Substitutions in a nanobody directed at Campylobacter FliL

A protein surface built from strands and helices mixes charged, polar and greasy groups within a small area. A binder has to cover the greasy ones while replacing the hydrogen bonds to water that it takes from the rest. Here that problem falls to a 126-residue nanobody, and the target is a flagellar basal body-associated FliL family protein from Campylobacter, possibly a single domain of it. All structures and changes in binding are computed, and none is confirmed by measurement.

Target sequence: FHKNYFYSLDPFILNLPQVGRQKYIRCTIELELIKEISLEDFTKISPVIRDTIIQTILAKEIQEIEFSNFKLELQRELVKKINEKLGNKLIK

Starting nanobody: EVQLVESGGGLVQAGDSLRLSCTASGRTSDDYAMAWFRQAPGKEREFVSVIRWSRGSTDYADSVRGRFSISADSAKNTVYLQMNSLKPEDTAVYYCAVQENPGLILFRGANSYDHWGQGTQVTVSS

Predicted structure:
């Protein structure tokens, strides 16, 4: 019975330079919200969400991002940070 | 172990359509995405399209957006790539790949994909 509300962000291209290496990360982000909101309302908050995601990923070492266990931990961290920035528990 | 088998490749003329299939077996996860990549001779594998299995959401490389369509038949564990308005630059070996447990973040980079098919050749003549 539970309804899932998914909203997509435009694709990300992140340049992740590291010592002795430069790497580009391409990804897409799909957010699951606890409630339905209009596309207009989502568009208003998406820049804050996008910035939070970019800053969190850029703070990580490239090897960490490529492991599946890291992806789960990154997801939990992103949910927490995005909700803090929005001042409301909206992302789950 | 996950195994992927592609089919549907062939030789076609510019402007034609072609549909690729990828059948998956041996999966142990509910959360995964299936993608198509392609590799032309002398080039790196490039992302073409992806579908999230249980959610149905899709994404496309800019070079194929509007011409290609990805879909899934979960009863058959099969993903399809419908390729319309084919161009000679679409000529490549097309690979099916799986990214396990993408969660919130679905990476497009080939090194984020855990399992790969052997590929099917698509050749588009002018």
């Amino acid at each position: 019975f539970h309804k899932n509300y998914f909203y997509s962000l435009d694709p990300f291209i992140l340049n992740l330079p590291q010592v002795g290496r430069q790497k580009y990360i391409r990804c897409t982000i799909e957010l699951e919200l606890i409630k339905e909101i209009s596309l207009e309302d989502f568009t208003k908050i998406s820049p804050v969400i996008r910035d939070t995601i970019i800053q969190t990923i850029l703070a990580k070492e490239i090897q960490e991002i490529e492991f599946s266990n890291f992806k789960l931990e990154l997801q939990r961290e992103l949910v927490k940070k995005i909700n803090e920035k929005l001042g409301n528990k909206l992302i789950k | 172990e996950v195994q992927l088998v592609e089919s549907g490749g062939g030789l076609v003329q510019a402007g034609d359509s072609l549909r690729l299939s990828c059948t998956a077996s041996g999966r142990t996860s509910d959360d995964y995405a299936m993608a198509w990549f392609r590799q032309a001779p002398g080039k790196e594998r490039e992302f073409v399209s992806v579908i999230r299995w249980s959610r149905g959401s899709t994404d496309y490389a800019d070079s194929v957006r509007g011409r290609f369509s990805i879909s899934a038949d979960s009863a058959k564990n099969t993903v399809y790539l419908q390729m319309n308005s084919l161009k000679p630059e679409d000529t490549a070996v097309y690979y099916c790949a799986v990214q396990e447990n993408p969660g919130l973040i679905l990476f497009r980079g080939a090194n984020s994909y855990d399992h790969w098919g052997q590929g099917t050749q698509v050749t588009v003549s002018s």

Numbering runs sequentially along each chain rather than following an antibody scheme. Each mutant is made from, and compared with, the best design so far, called the reference. The first reference is the starting nanobody, which has no reliably modelled position on the target.

Carrying S57Y in CDR2, the complex is predicted to be less stable than with the reference. A small hydroxyl side chain becomes a large aromatic one, but neither version docks convincingly, so no contact explains the loss.

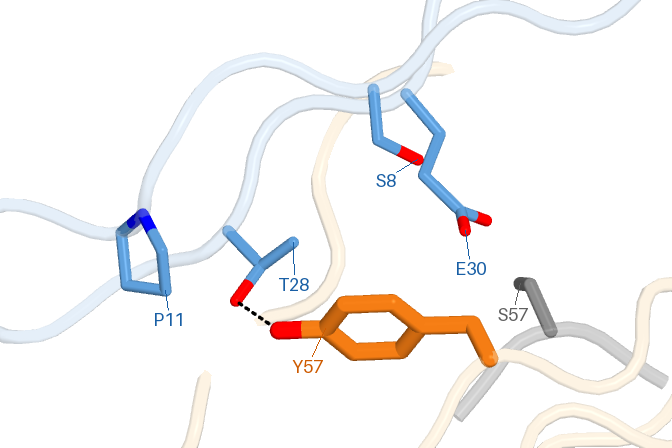
S57Y (old side chain gray, new one orange) is shown with target Ser8, Pro11, Thr28 and Glu30 (blue). Throughout, dashed lines are the polar contacts of just the one model drawn; the text follows the consensus of the predictions, so the two can differ.

Against the reference, the CDR3 mutant Q99W loses on predicted affinity. A bulky indole replaces a flexible amide, and the binding mode remains undefined.

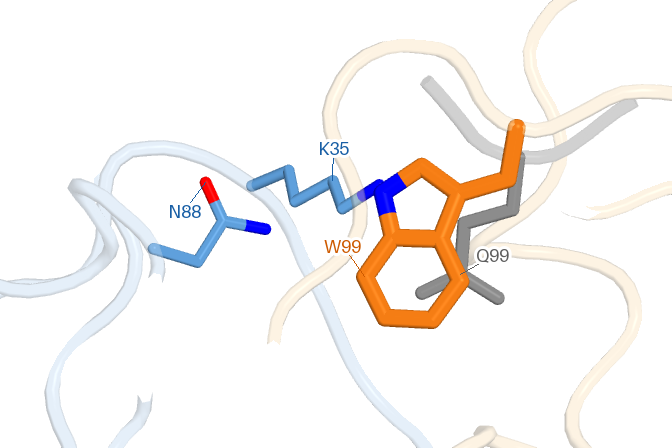
Q99W is shown with target Lys35 and Asn88, the old binder overlaid on the new pose.

Together, R55Y in CDR2 and R108Y in CDR3 are predicted to reduce binding. Both trade a positive charge for an aromatic ring. The placement is still uncertain, and this mutant alone cannot separate their effects.

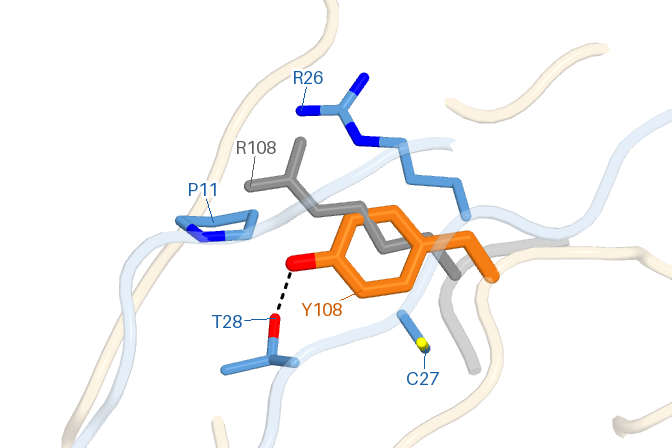
R108Y is shown with target Pro11, Arg26, Cys27 and Thr28.

As a variant of the reference, L106N is expected to be a weaker binder. This CDR3 position turns from hydrophobic to polar, again with no dependable contacts to interpret.

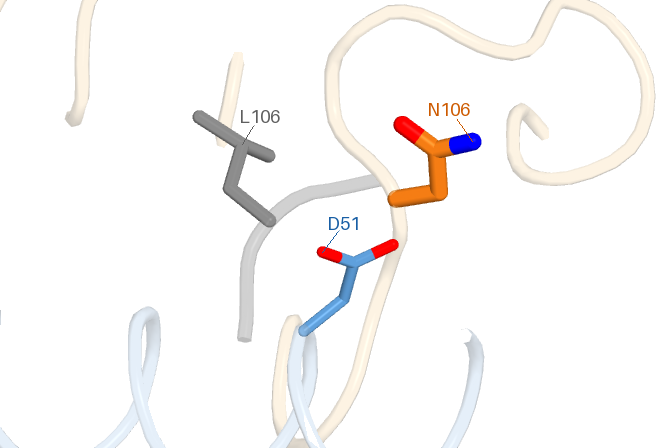
L106N is shown with target Asp51, the old binder overlaid on the new pose.

For the CDR3 double mutant F107E with G109Y, predicted binding deteriorates. One substitution replaces a ring with an acid, and the other adds a ring where there was no side chain. Neither can be singled out, and the starting sequence remains the reference.

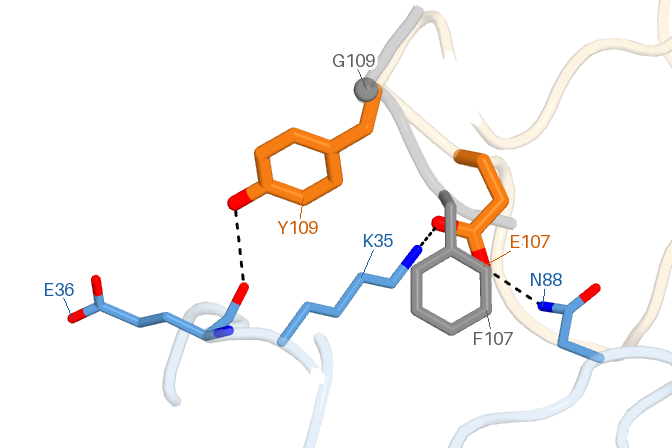
F107E and G109Y are shown with target Lys35, Glu36 and Asn88, the old binder overlaid on the new pose.

With R108Y alone, affinity is predicted to increase, and a defined binding mode appears. Tyr108 forms a main-chain hydrogen bond with target Arg26 and lies against the strand formed by Arg26, Cys27 and Thr28. A neutral ring plausibly covers this strand without the repulsion an arginine would meet near Arg26. The result also points to R55Y as the liability in the earlier pair. R108Y is carried forward.

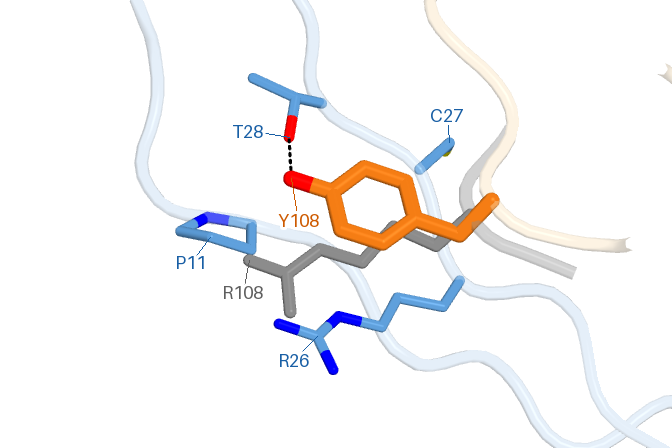
R108Y is shown with target Pro11, Arg26, Cys27 and Thr28.

Carrying Q99D, the modelled complex appears far less stable than the reference. Binder Gln99 hydrogen-bonds to Lys71 on a target helix, whereas the aspartate mutant has no reliable placement. An acid might seem a natural partner for lysine, but the position apparently prefers glutamine's reach and neutral amide, which neither aspartate nor tryptophan offers.

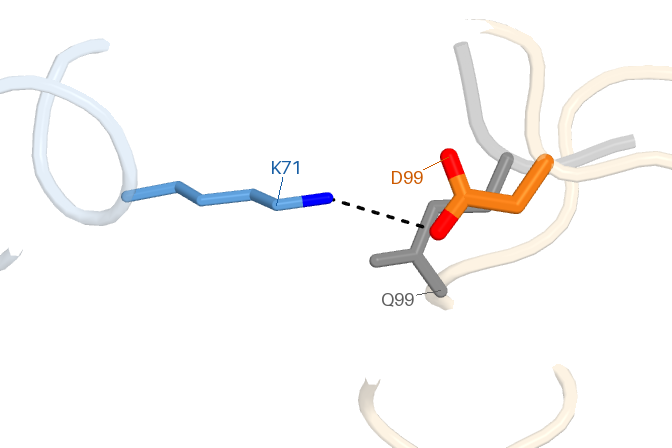
Q99D is shown with target Lys71.

Against the reference, the CDR3 mutant combining N101G and L104D wins on predicted affinity by a wide margin. Position 101 only grazes target Lys71, before and after. Leu104 rests against target Ile29, Leu31 and Gln75; Asp104 gives up the first two, hydrogen-bonds to Gln75 and preserves the main-chain bond with target Glu30.

The change spreads to CDR2, where binder Arg52 now hydrogen-bonds to target Thr28 and leans on Glu30. Binder Asp59 loses its salt bridge to target Arg26, binder Arg65 is relieved of its closeness to that same positive charge, and binder Pro102 loses a backbone bond to Gln75. The nanobody seems to reseat itself, although neither substitution can be credited alone. Both enter the reference.

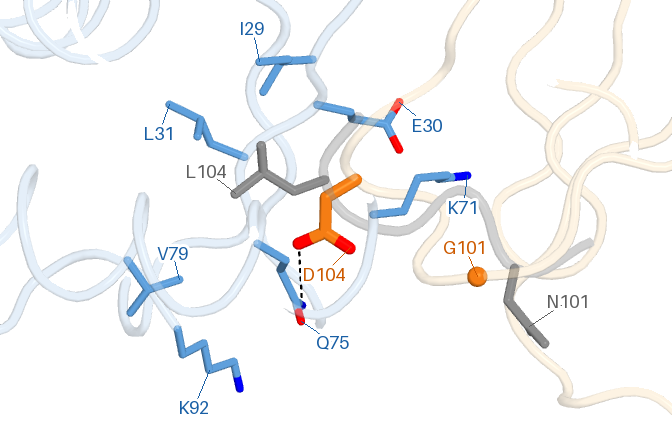
L104D and N101G are shown with target Ile29, Glu30, Leu31, Lys71 and Gln75.

The CDR3 substitution I105Y is predicted to reduce binding sharply. Ile105 fits against Leu74 and Gln75 of the target helix, and its backbone bonds to Lys71. With tyrosine the defined binding mode disappears, suggesting a space too tight for a long, polar-tipped ring.

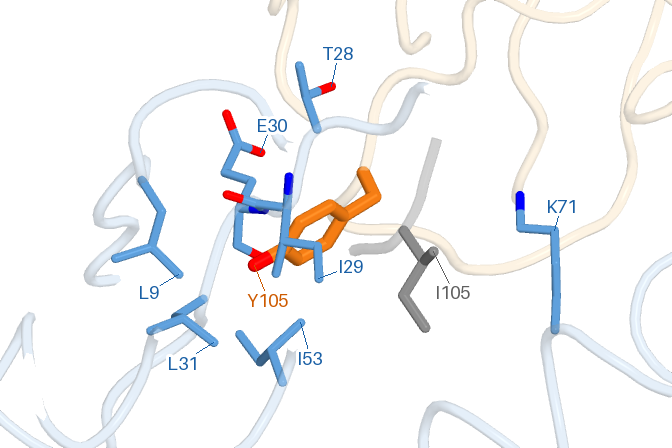
I105Y is overlaid on the earlier pose with target Thr28, Ile29, Leu31 and Lys71.

As a variant of the reference, L106G is expected to be a much weaker binder, and it no longer docks reliably. Leu106 pairs with target Thr28 through the main chain, which glycine could do in principle. However, glycine and the asparagine tried earlier both favor an extended strand less than leucine does, so the side chain may serve to hold the backbone in shape.

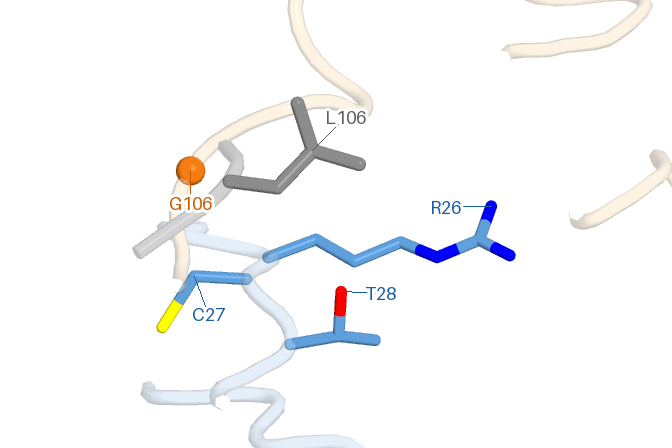
L106G is overlaid on the earlier pose with target Arg26, Cys27 and Thr28.

For the R52Y mutant, predicted binding deteriorates greatly. Arg52 hydrogen-bonds to both the backbone and side chain of target Thr28 and lies against Glu30, while tyrosine merely brushes Thr28. Binder Arg55 and Ser57 also lose their bonds to Glu30, and binder Glu100 its bond to Lys71. New contact between binder Asn111 and target Glu66 does not compensate. A long, positive hydrogen-bond donor appears to secure CDR2 beside this acidic stretch of strand.

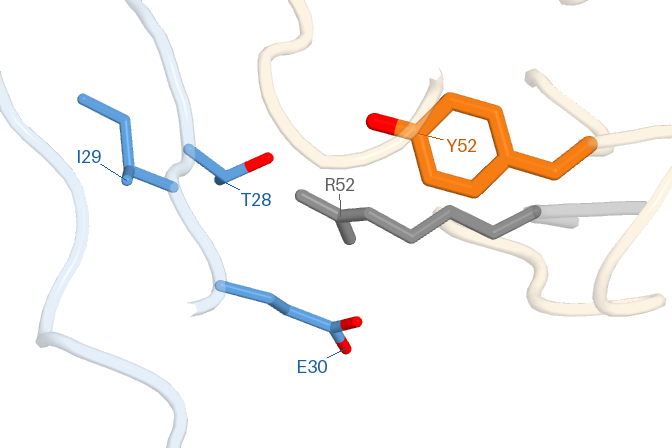
R52Y is shown with target Thr28, Ile29 and Glu30.

With D59E in CDR2, affinity is predicted to fall steeply. Either acid makes only marginal contact with target Thr28, but the mutant loses the hydrogen bond from binder Tyr108 to that residue. The extra methylene may disturb its neighbors, though the contacts do not account well for so large an effect.

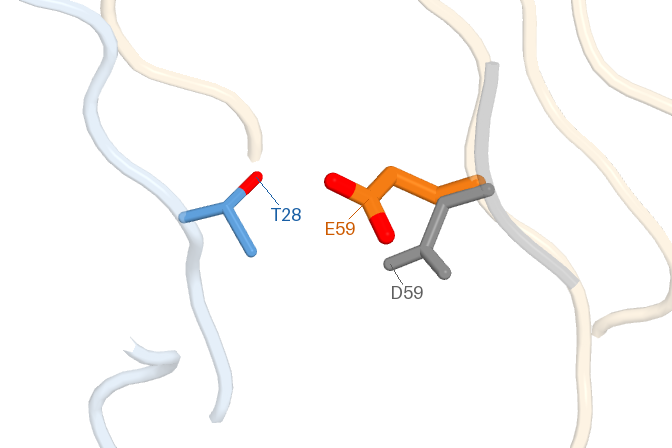
D59E is shown with target Thr28.

Carrying D104N, the modelled complex appears about as stable as the reference. Asparagine retains the main-chain bond with target Glu30 and the hydrogen bond to Gln75, and adds further contact with Glu30. Elsewhere, the Asp59 salt bridge to target Arg26 returns and binder Ile105 and Phe107 gain packing, while binder Arg55 loses its bond to the Glu30 backbone. The negative charge at 104 thus seems dispensable. The reference keeps aspartate.

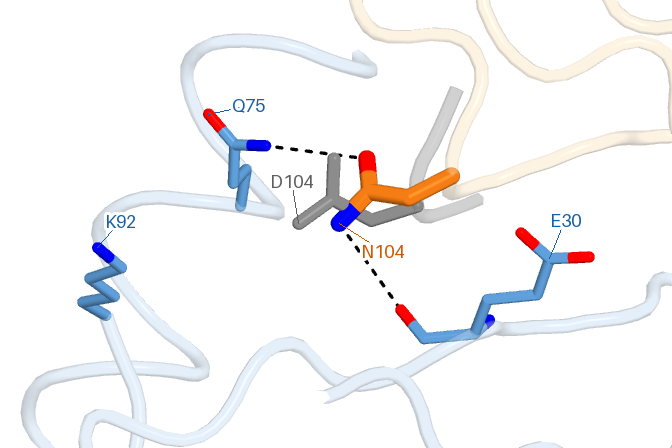
D104N is shown with target Glu30, Gln75 and Lys92.

Against the reference, the CDR3 mutant N111D wins on predicted affinity. Asn111 hardly reaches target Lys23, whereas Asp111 forms a salt bridge with it. The two side chains are nearly identical in shape, so the added charge is the likely source of the gain. N111D is carried forward.

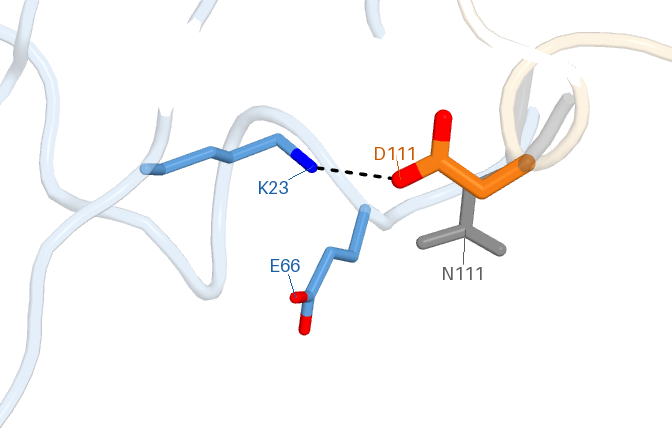
N111D is shown with target Lys23 and Glu66.

Y108T is predicted to reduce binding severely, leaving no dependable placement. Tyr108 spans target Arg26 through Thr28, with hydrogen bonds at both ends. Threonine has a hydroxyl and suits strands, but is much shorter. Since arginine also fares worse here, the broad ring probably matters beyond simply removing a positive charge.

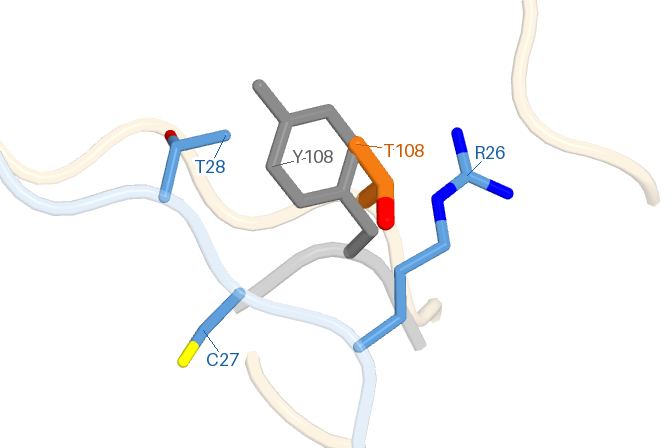
Y108T is overlaid on the earlier pose with target Arg26, Cys27 and Thr28.

As a variant of the reference, G101W is expected to be a far weaker binder. The tryptophan only skims target Gln75. Binder Asp104 and Ile105 gain some packing on the strand, but Gln99 loses its hold on target Lys71 and Arg52 loses a hydrogen bond to Thr28. The bulk probably distorts the loop while contributing little itself.

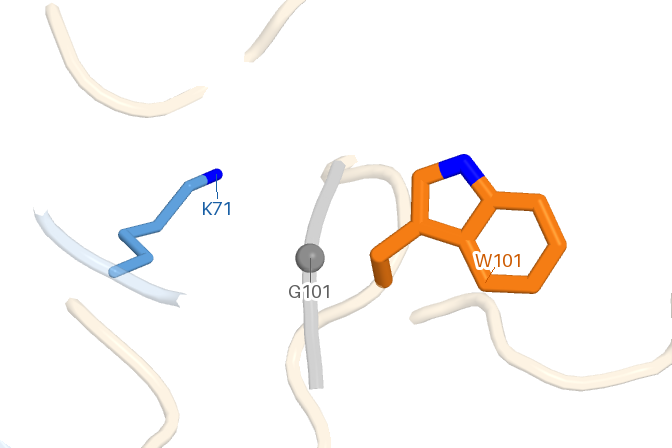
G101W is shown with target Lys71.

The best design overall carries N101G, L104D, R108Y and N111D. It has a confidently modelled interface and is predicted to bind far better than the starting nanobody.

Final nanobody: EVQLVESGGGLVQAGDSLRLSCTASGRTSDDYAMAWFRQAPGKEREFVSVIRWSRGSTDYADSVRGRFSISADSAKNTVYLQMNSLKPEDTAVYYCAVQEGPGDILFYGADSYDHWGQGTQVTVSS

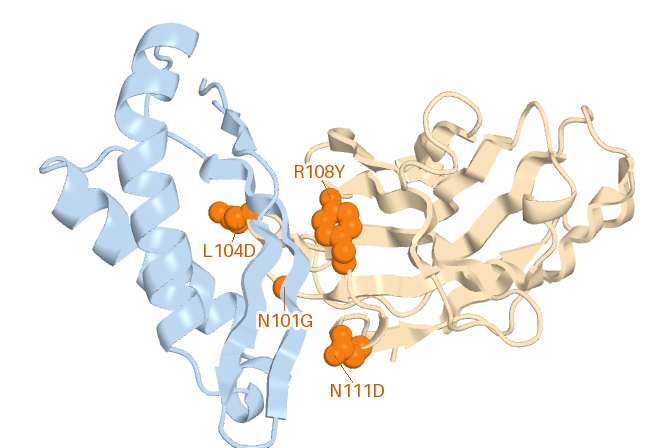
The final complex is shown with the target pale blue, the binder pale orange and the substituted side chains as orange spheres.

The predictions favor a CDR3 that pairs with the target strand like an extra strand, with binder positions 104, 106 and 108 bonding through the main chain to Glu30, Thr28 and Arg26. They prefer a short polar residue at 104, leucine at 106 and tyrosine at 108. Between strand and helix, the modelled interface relies on hydrophobic side chains: Ile105 against target Ile29 and Leu74, and Phe107 against target Ile25, Cys27 and Phe70.

Around this core, the predictions favor Gln99 facing target Lys71, an acid at 111 facing target Lys23, and hydrogen-bond donors in CDR2, with Arg52 at target Thr28 and Arg55 and Ser57 at target Glu30. They argue against aromatic rings at those CDR2 positions, large rings at 99, 101 or 105, small side chains at 106 or 108, aspartate at 99 and a longer acid at 59.